# Antibody recognition of a bacterial carrier domain-containing protein

The target is a bacterial carrier domain-containing protein, or possibly one domain of it. Its binding site spans helices and adjoining loops, with a hydrophobic patch beside a group of acidic residues. The binder is an antibody Fv.

Target sequence: MSIRSTILTQVEQVANEQNRKLATLTDDVVLMDTGLDSLCFAILVARLEDALGFDPFSSADDTNYPVTMGDFIKFYEDAAQ

Starting antibody: VH: QVQLVQSGAEVKKPGSSVKVSCKASGGTSAIFVVSWVRQAPGQGLEWMGWILAILGKTNYAQKFQGRVIITADESSNTAYMELNSLKSEDTAVYYCAKKEYNVKFIEGGLIVISRYIWGQGTMVTVSS VL: DIVLTQTPLSLPVSLGDQASISCRSSQSRSEKGLNNSFHWYLQKPGQSPKLLIYKAKNRASGVPDRFSGSGSGTDFTLKISRVEAEDLGVYFCSQRFQGFQYTFGAGTKLELK

Folding the sequences together gives this model.
Amino acid sequence: MSIRSTILTQVEQVANEQNRKLATLTDDVVLMDTGLDSLCFAILVARLEDALGFDPFSSADDTNYPVTMGDFIKFYEDAAQ
Amino acid sequence: QVQLVQSGAEVKKPGSSVKVSCKASGGTSAIFVVSWVRQAPGQGLEWMGWILAILGKTNYAQKFQGRVIITADESSNTAYMELNSLKSEDTAVYYCAKKEYNVKFIEGGLIVISRYIWGQGTMVTVSS
Amino acid sequence: DIVLTQTPLSLPVSLGDQASISCRSSQSRSEKGLNNSFHWYLQKPGQSPKLLIYKAKNRASGVPDRFSGSGSGTDFTLKISRVEAEDLGVYFCSQRFQGFQYTFGAGTKLELK
């Protein structure tokens, strides 16, 4: 299962568990507009750390903040290299 | 800032059980991930297991499988480690460690800050 | 399973000496991810372990600049440029692997000659 597929699956699972309605998840959707709030993203990052075995945000500097879903996926894909 | 406060020292007899608590307080209090690590006198650190409370998922080191039970009570922000069938070699300081995730939006972007926070340790002495 | 091989296990020093501690990870998969999961701890007598260096190279808050961490891939080094009395204790390397599972090196006791 790809990193992209894993992320999208976990986003859907978090949204369902937190009773959130998701926007259509294209790479261009802004993370703030996905339907997930800060708590949902905290849960998502914890779930992804379990599923993927790493946390890319623990190494991110303060000049690189993902804004879109595409940015978020790329953050994980780049950290896996 | 989150603090982890563990239950007090215990003296136990061989064959009994111990349950150590680890309460998170101050700042973001949600229990997502807690690990348990022990240290026998004069020895190194030994990982025992973890709980991912939001999934109800646990994982135990093979050495402790069948003797350790790690649980969490999200309503009280407390994790527990229970060790059964105690032996003298279980005499150790038992530590909890929590992975903290703080998330916020800034200028449309997502900031995640994650770190581990350790409890003060709980001495468990097993002697007859 | 990952094994951390820490050397030396005992490091006798005089105050003012330079000290160097090595830790080798048995993990060979993703070299970029190893630094992000690798940390150094100092445990002083009667205290809990305290984070000293996180992500291989970064000093934790309040850690003096005489401490430096380095390494990449599977080989990691902690250096102390001038040992002070407060630096005595046991140094552990640690690394996270699959899920939230950790492993620790056996420790290096930094002690006076």

Residues are numbered sequentially along each chain, not by an antibody convention. At the start, heavy-chain CDR-H3 covers target L31, M32, F41, V45 and F57, while lysines and an arginine from the antibody pair with target E49, D50 and D55. All structures and binding effects here come from computation, not experiment. Each mutant is built on and compared with the baseline, the best design so far.

1. Heavy-chain Y101G + G108Y is expected to hurt binding greatly. Y101 lies against target V45 and A46 and hydrogen-bonds to E49, whereas glycine only grazes A42. The new Y108 reaches target V30 and M32, but heavy-chain V103 and light-chain R96 lose contacts. The space left at 101 is the likely cost.

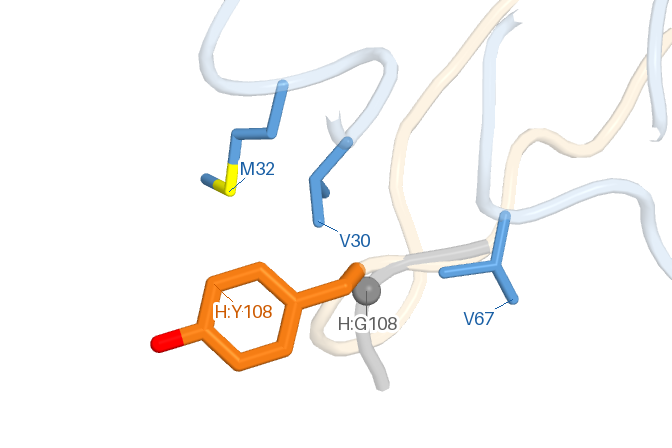
Heavy-chain G108Y, with the old residue gray, the new one orange, and target V30, M32 and V67 blue. Throughout, dashed lines are the polar contacts of just the one model drawn; only those that persist from model to model count as bonds in the text.

2. With heavy-chain L52F + G108Y + G109S and light-chain G99M, predicted binding is about unchanged. Heavy-chain F52 shifts from target D50 to A46, and light-chain M99 takes up contact with D50. Heavy-chain S109 stays peripheral, while Y108 again meets target V30 and M32. Its tolerance here points to Y101G as the cause of the previous loss.

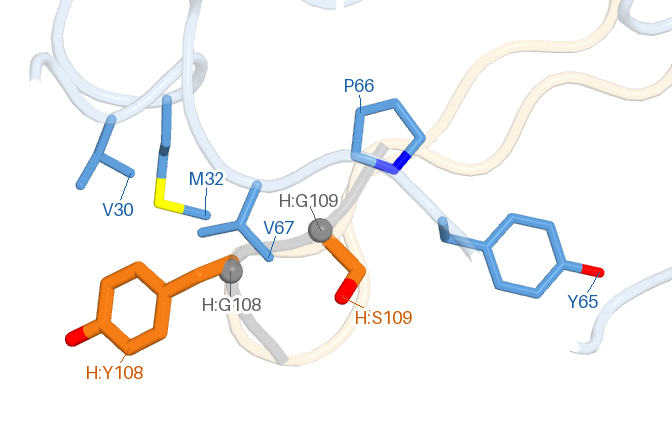
Heavy-chain G108Y + G109S with target V30, M32, Y65, P66 and V67.

3. Heavy-chain Y101I + light-chain S30Y is computed to be roughly neutral. Isoleucine gives up the hydrogen bond to target E49 but covers A42, V45 and A46, and heavy-chain W50 gains contact with target D50. Light-chain Y30 finds no lasting partner. Filling this nonpolar stretch of helix may matter more than the hydrogen bond.

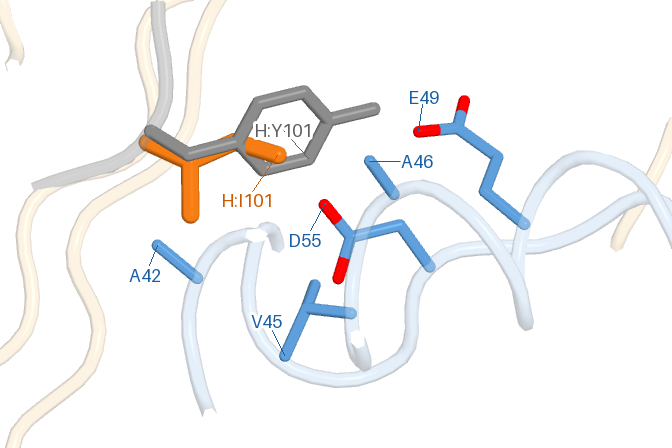
Heavy-chain Y101I with target A42, V45, A46 and E49.

4. Heavy-chain G108P + light-chain F100I leaves predicted binding much the same. Proline rests against target Y65 and V67, and heavy-chain I106 gains a backbone hydrogen bond to that tyrosine. Light-chain I100 keeps target D50 but loses E49. The added contacts around the CDR-H3 tip bring no net advantage.

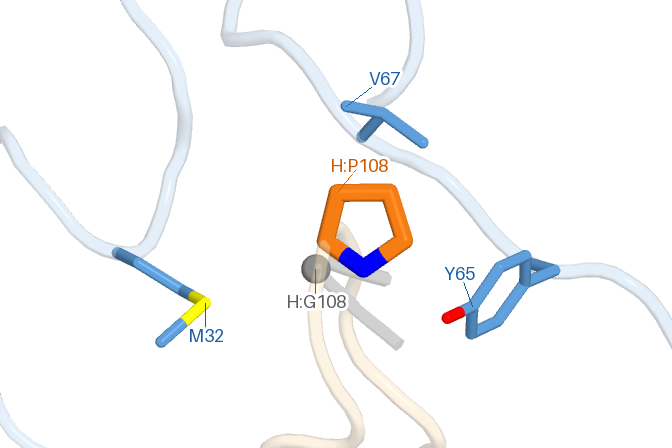
Heavy-chain G108P with target M32, Y65 and V67.

5. Heavy-chain L52R + Y101F + V112T with light-chain K55I gives a large predicted loss. The swaps remove the groups that hydrogen-bond to target E49 and the S58 backbone, and put a hydroxyl where valine meets target V45 and F57. The model cannot place this antibody reliably, so no new contacts explain the result.

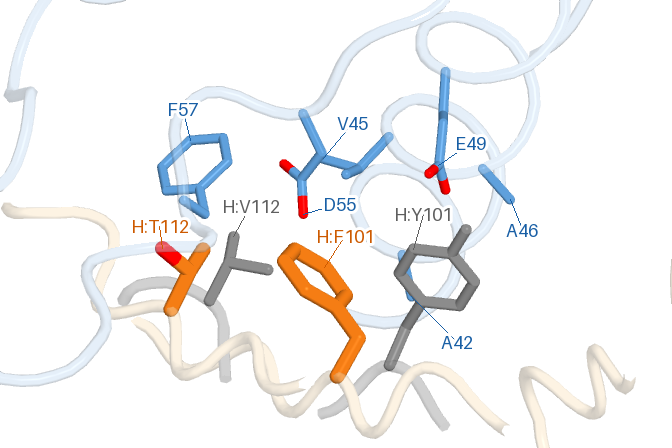
Heavy-chain Y101F + V112T with target V45, A46, E49 and F57.

6. The heavy-chain mutant Y101L + F105L + L110Q + S114P is far less likely to bind, by the model. L101 only brushes the helix, and L105 leaves target L31 and M32. Polar Q110 loses leucine's hold on target L31, F41 and F72, along with the backbone hydrogen bond to P66. P114 trades a hydrogen bond to target D55 for contact with F57. Eroded hydrophobic contact is a plausible cause, though no swap is isolated.

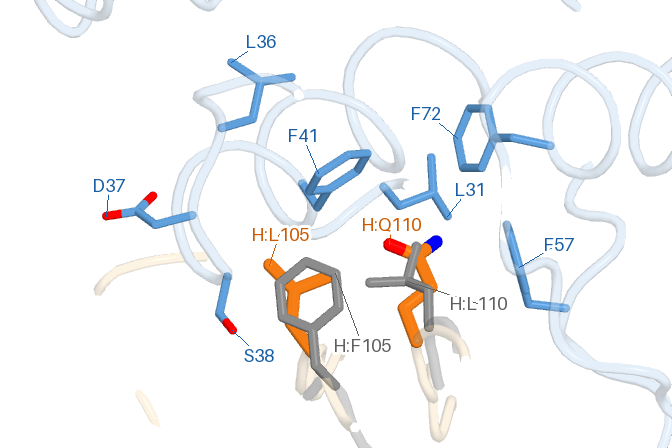
Heavy-chain F105L + L110Q with target L31, S38, F41 and F72.

7. Heavy-chain K57R + V112W is computed to be strongly unfavorable. Arginine keeps the salt bridge to target D50, though not lysine's close packing. Tryptophan retains target V45 and F57 and extends to F72 and Y76. The contacts do not explain so large a loss, but the bulky ring may strain a space suited to valine.

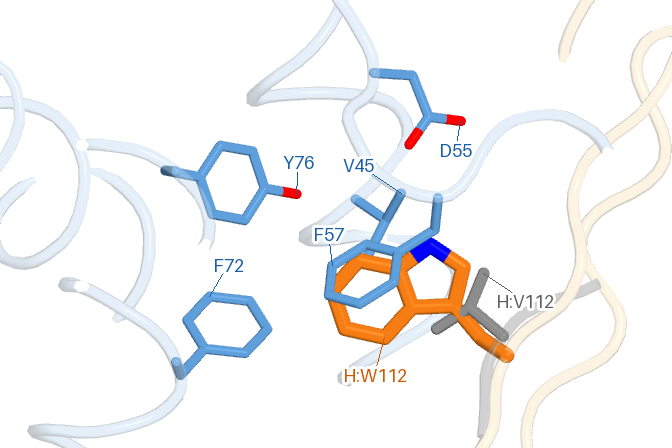
Heavy-chain V112W with target V45, F57, F72 and Y76.

8. Heavy-chain S114T + light-chain F100L brings a predicted gain and becomes the baseline. Both positions lose contacts: threonine drops the hydrogen bond to target D55, and leucine withdraws from E49 and D50. Elsewhere, heavy-chain I31 and W50 engage target L39 and D50, respectively. Light-chain K55 gains a hydrogen bond to the target backbone at D55, while light-chain R96 loses one at G53. The benefit may come from a resettling of the whole interface.

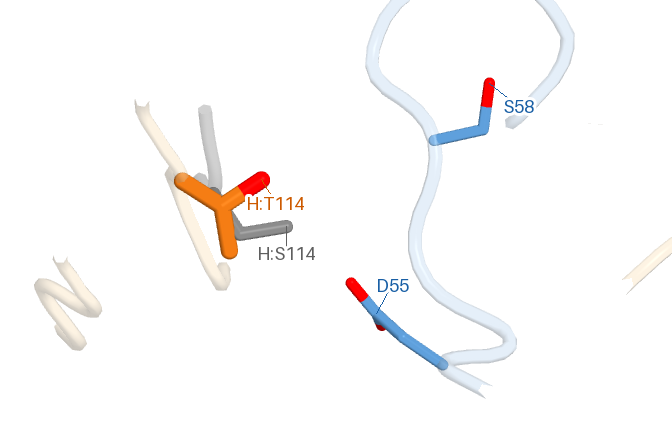
Heavy-chain S114T with target D55 and S58.

9. For heavy-chain Y101N + G109S, predicted binding is sharply reduced. Short, polar asparagine neither covers target V45 and A46 nor bonds to E49, and heavy-chain V112 also loses target V45. S109 remains marginal, as in the neutral mutant 2, so the swap at 101 is the likelier cause.

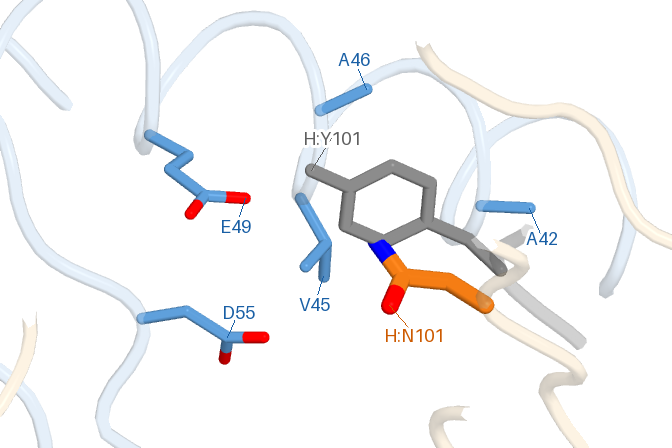
Heavy-chain Y101N with target A42, V45, A46 and E49.

10. Heavy-chain I31W + light-chain G33F is expected to hurt. Tryptophan keeps target A42 and I43 but loses L39, and heavy-chain L52 comes away from target A46. Light-chain F33 meets target F54, giving up glycine's backbone hydrogen bond to A80. Either enlarged side chain could be disturbing the fit.

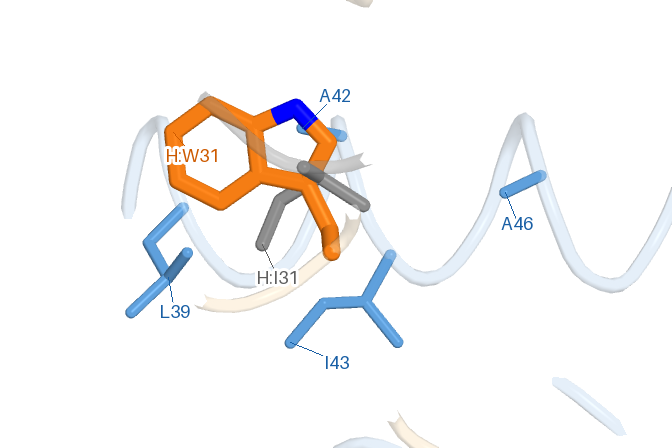
Heavy-chain I31W with target L39, A42, I43 and A46.

11. Heavy-chain V112I + light-chain K55N yields a predicted loss. Isoleucine touches target V45 and F57 just as valine does. The clearer change is at light-chain 55, where lysine hydrogen-bonds to the target backbone at D55, P56 and F57, and asparagine merely skims S58. Lysine's reach and charge probably suit this loop's carbonyls.

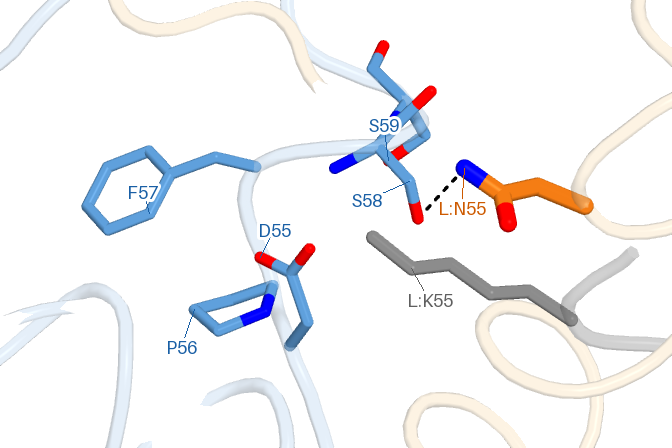
Light-chain K55N with target D55, P56, F57 and S58.

12. Heavy-chain Y101H + light-chain N36Y makes binding much less likely, by the model. Histidine holds target V45 but not A46 or E49. Light-chain Y36 stays beside target A79 without asparagine's hydrogen bond to its backbone or contact with F54. Heavy-chain I31 and W50 also lose contacts, and both swaps may contribute.

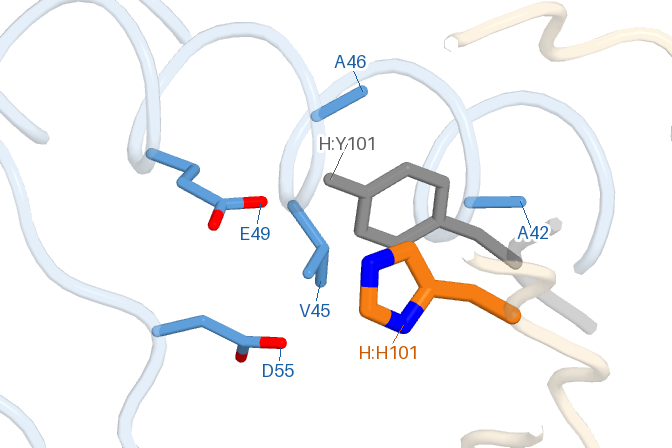
Heavy-chain Y101H with target A42, V45, A46 and E49.

13. Heavy-chain N59Y + Y101T is computed to be unfavorable. Position 59 stays at the fringe of target D50, while T101 makes no lasting contact. Threonine is branched like the tolerated isoleucine but smaller and more polar, which suggests that target V45 and A46 need a larger nonpolar partner.

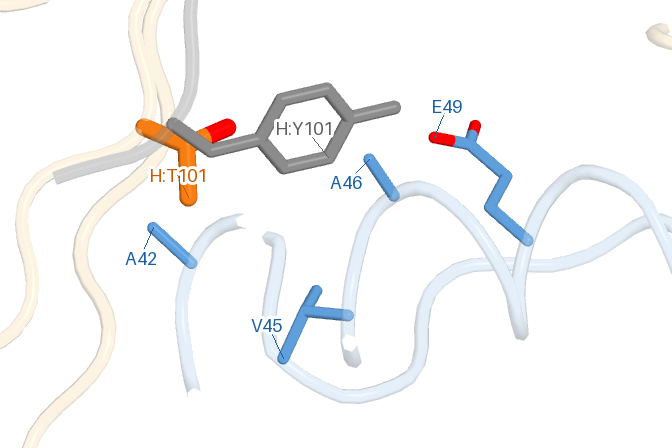
Heavy-chain Y101T with target A42, V45, A46 and E49.

14. Heavy-chain K104D + V112I reduces predicted binding. Position 104 still grazes target S38 and position 112 still meets V45 and F57, so local contacts explain little. Farther off, heavy-chain I31, W50 and L52 lose contacts as CDR-H3 gains others. Aspartate may be repelled by the acidic target, or isoleucine, shared with mutant 11, may fit less well than valine.

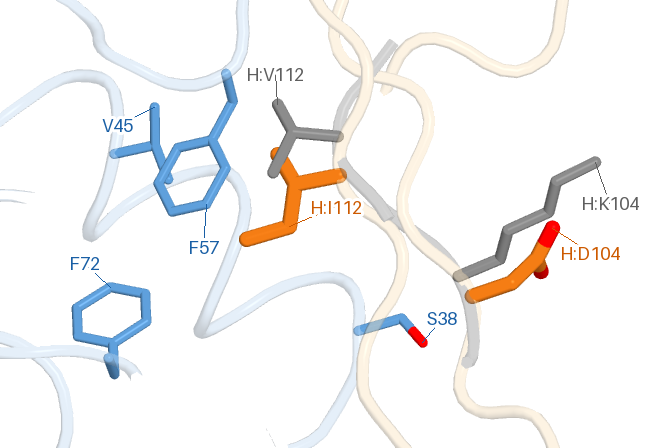
Heavy-chain K104D + V112I with target S38, V45, F57 and F72.

15. Heavy-chain I31L + N59R + G108W with light-chain Q98F is a predicted loss. Heavy-chain R59 forms a salt bridge with target D50, but leucine loses isoleucine's contacts with target L39, A42 and I43. Both new aromatic rings remain peripheral, and light-chain K55 loses its bond to the target F57 backbone. The new charge pair apparently cannot compensate.

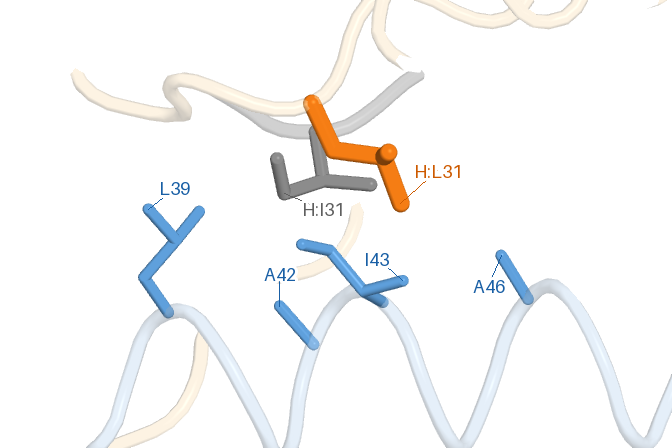
Heavy-chain I31L with target L39, A42, I43 and A46.

16. With heavy-chain I31A + light-chain G33F, predicted binding is essentially unchanged. Alanine loses target L39 but still reaches A42 and I43, and phenylalanine lies against G53 and F54. This mutant differs from mutant 10 only at heavy-chain 31, so the model prefers alanine to tryptophan there, perhaps because room beside the helix is limited.

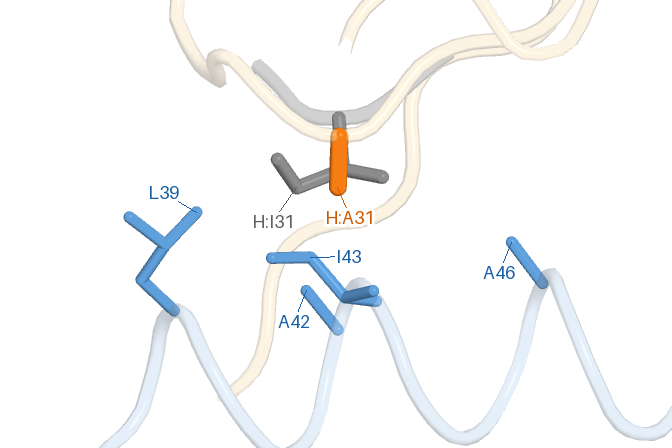
Heavy-chain I31A with target L39, A42, I43 and A46.

17. Heavy-chain I54Q with light-chain S30R + G33Q + G99D is expected to hurt. Heavy-chain Q54 gives up a hydrophobic contact with target I43. In the light chain, R30 loses serine's hydrogen bonds to the target backbone at A80 and Q81, Q33 moves its backbone bond from target A80 to A79, and D99 drifts from target D50, possibly through charge repulsion. Light-chain R96 gains a salt bridge to that aspartate, but the losses seem to outweigh it.

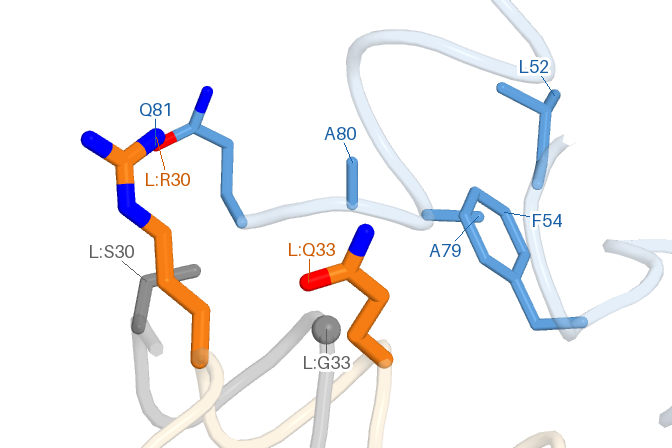
Light-chain S30R + G33Q with target F54, A79, A80 and Q81.

18. Heavy-chain I31A + L52F + G108R with light-chain G33R improves predicted binding and becomes the baseline. In the heavy chain, A31 keeps target A42 and I43, F52 spans target I43 and A46, I54 takes over target L39, and Y101 adds target A42. Neither arginine makes firm contact, and the backbone bond to target A80 disappears. Better coverage of the helix and long-range attraction to the acidic target are both plausible, but their shares cannot be separated.

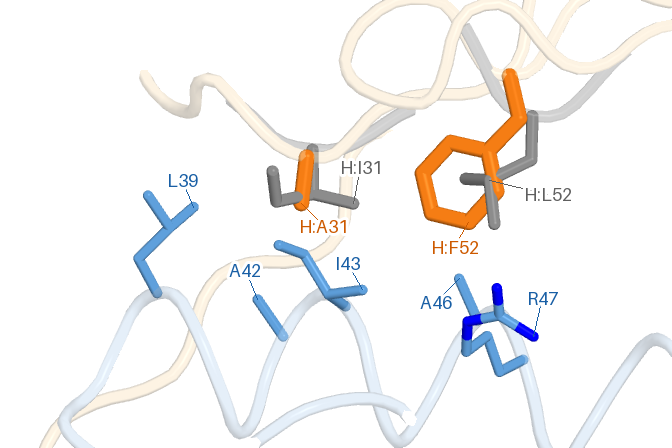
Heavy-chain I31A + L52F with target L39, A42, I43, A46 and R47.

Mutant 18 is the best design overall, with a large predicted gain over the start. It carries heavy-chain I31A + L52F + G108R + S114T and light-chain G33R + F100L.

Final antibody: VH: QVQLVQSGAEVKKPGSSVKVSCKASGGTSAAFVVSWVRQAPGQGLEWMGWIFAILGKTNYAQKFQGRVIITADESSNTAYMELNSLKSEDTAVYYCAKKEYNVKFIERGLIVITRYIWGQGTMVTVSS VL: DIVLTQTPLSLPVSLGDQASISCRSSQSRSEKRLNNSFHWYLQKPGQSPKLLIYKAKNRASGVPDRFSGSGSGTDFTLKISRVEAEDLGVYFCSQRFQGLQYTFGAGTKLELK

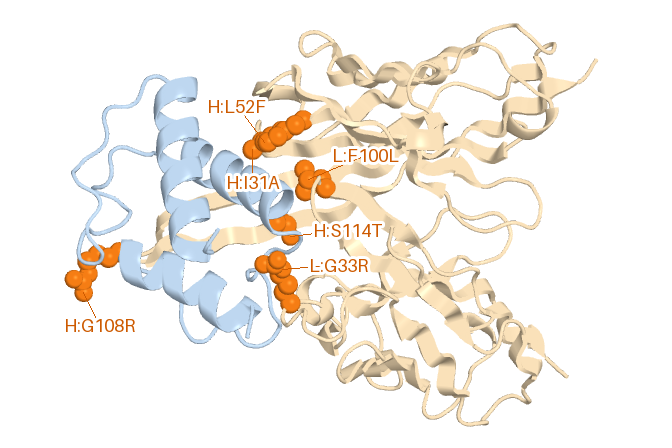
The final complex, with the target pale blue, the antibody pale orange, and side chains that differ from the start as orange spheres.

For this target, the predictions favor a closely fitted hydrophobic CDR-H3. Heavy-chain 101 needs enough nonpolar surface to cover target V45 and A46, as tyrosine or isoleucine provides. Heavy-chain V103, F105 and L110 surround target F41, and heavy-chain V112 suits the space by target V45 and F57. Along target L39 to A46, the preferred heavy-chain combination is a small residue at 31, phenylalanine at 52 and isoleucine at 54.

Around this core, the predictions favor positive charges and hydrogen-bond donors: heavy-chain K99 and light-chain R96 at target E49, light-chain K55 at the target D55 loop, and light-chain N36 at the target A79 backbone. Heavy-chain 108 accepts varied side chains. The heavy-chain choices to avoid are glycine or smaller polar residues at 101, tryptophan at 31, glutamine at 54 or 110, and departures from valine at 112, although most of this evidence comes from combined swaps. Extra bulk or an added salt bridge does not reliably improve predicted binding.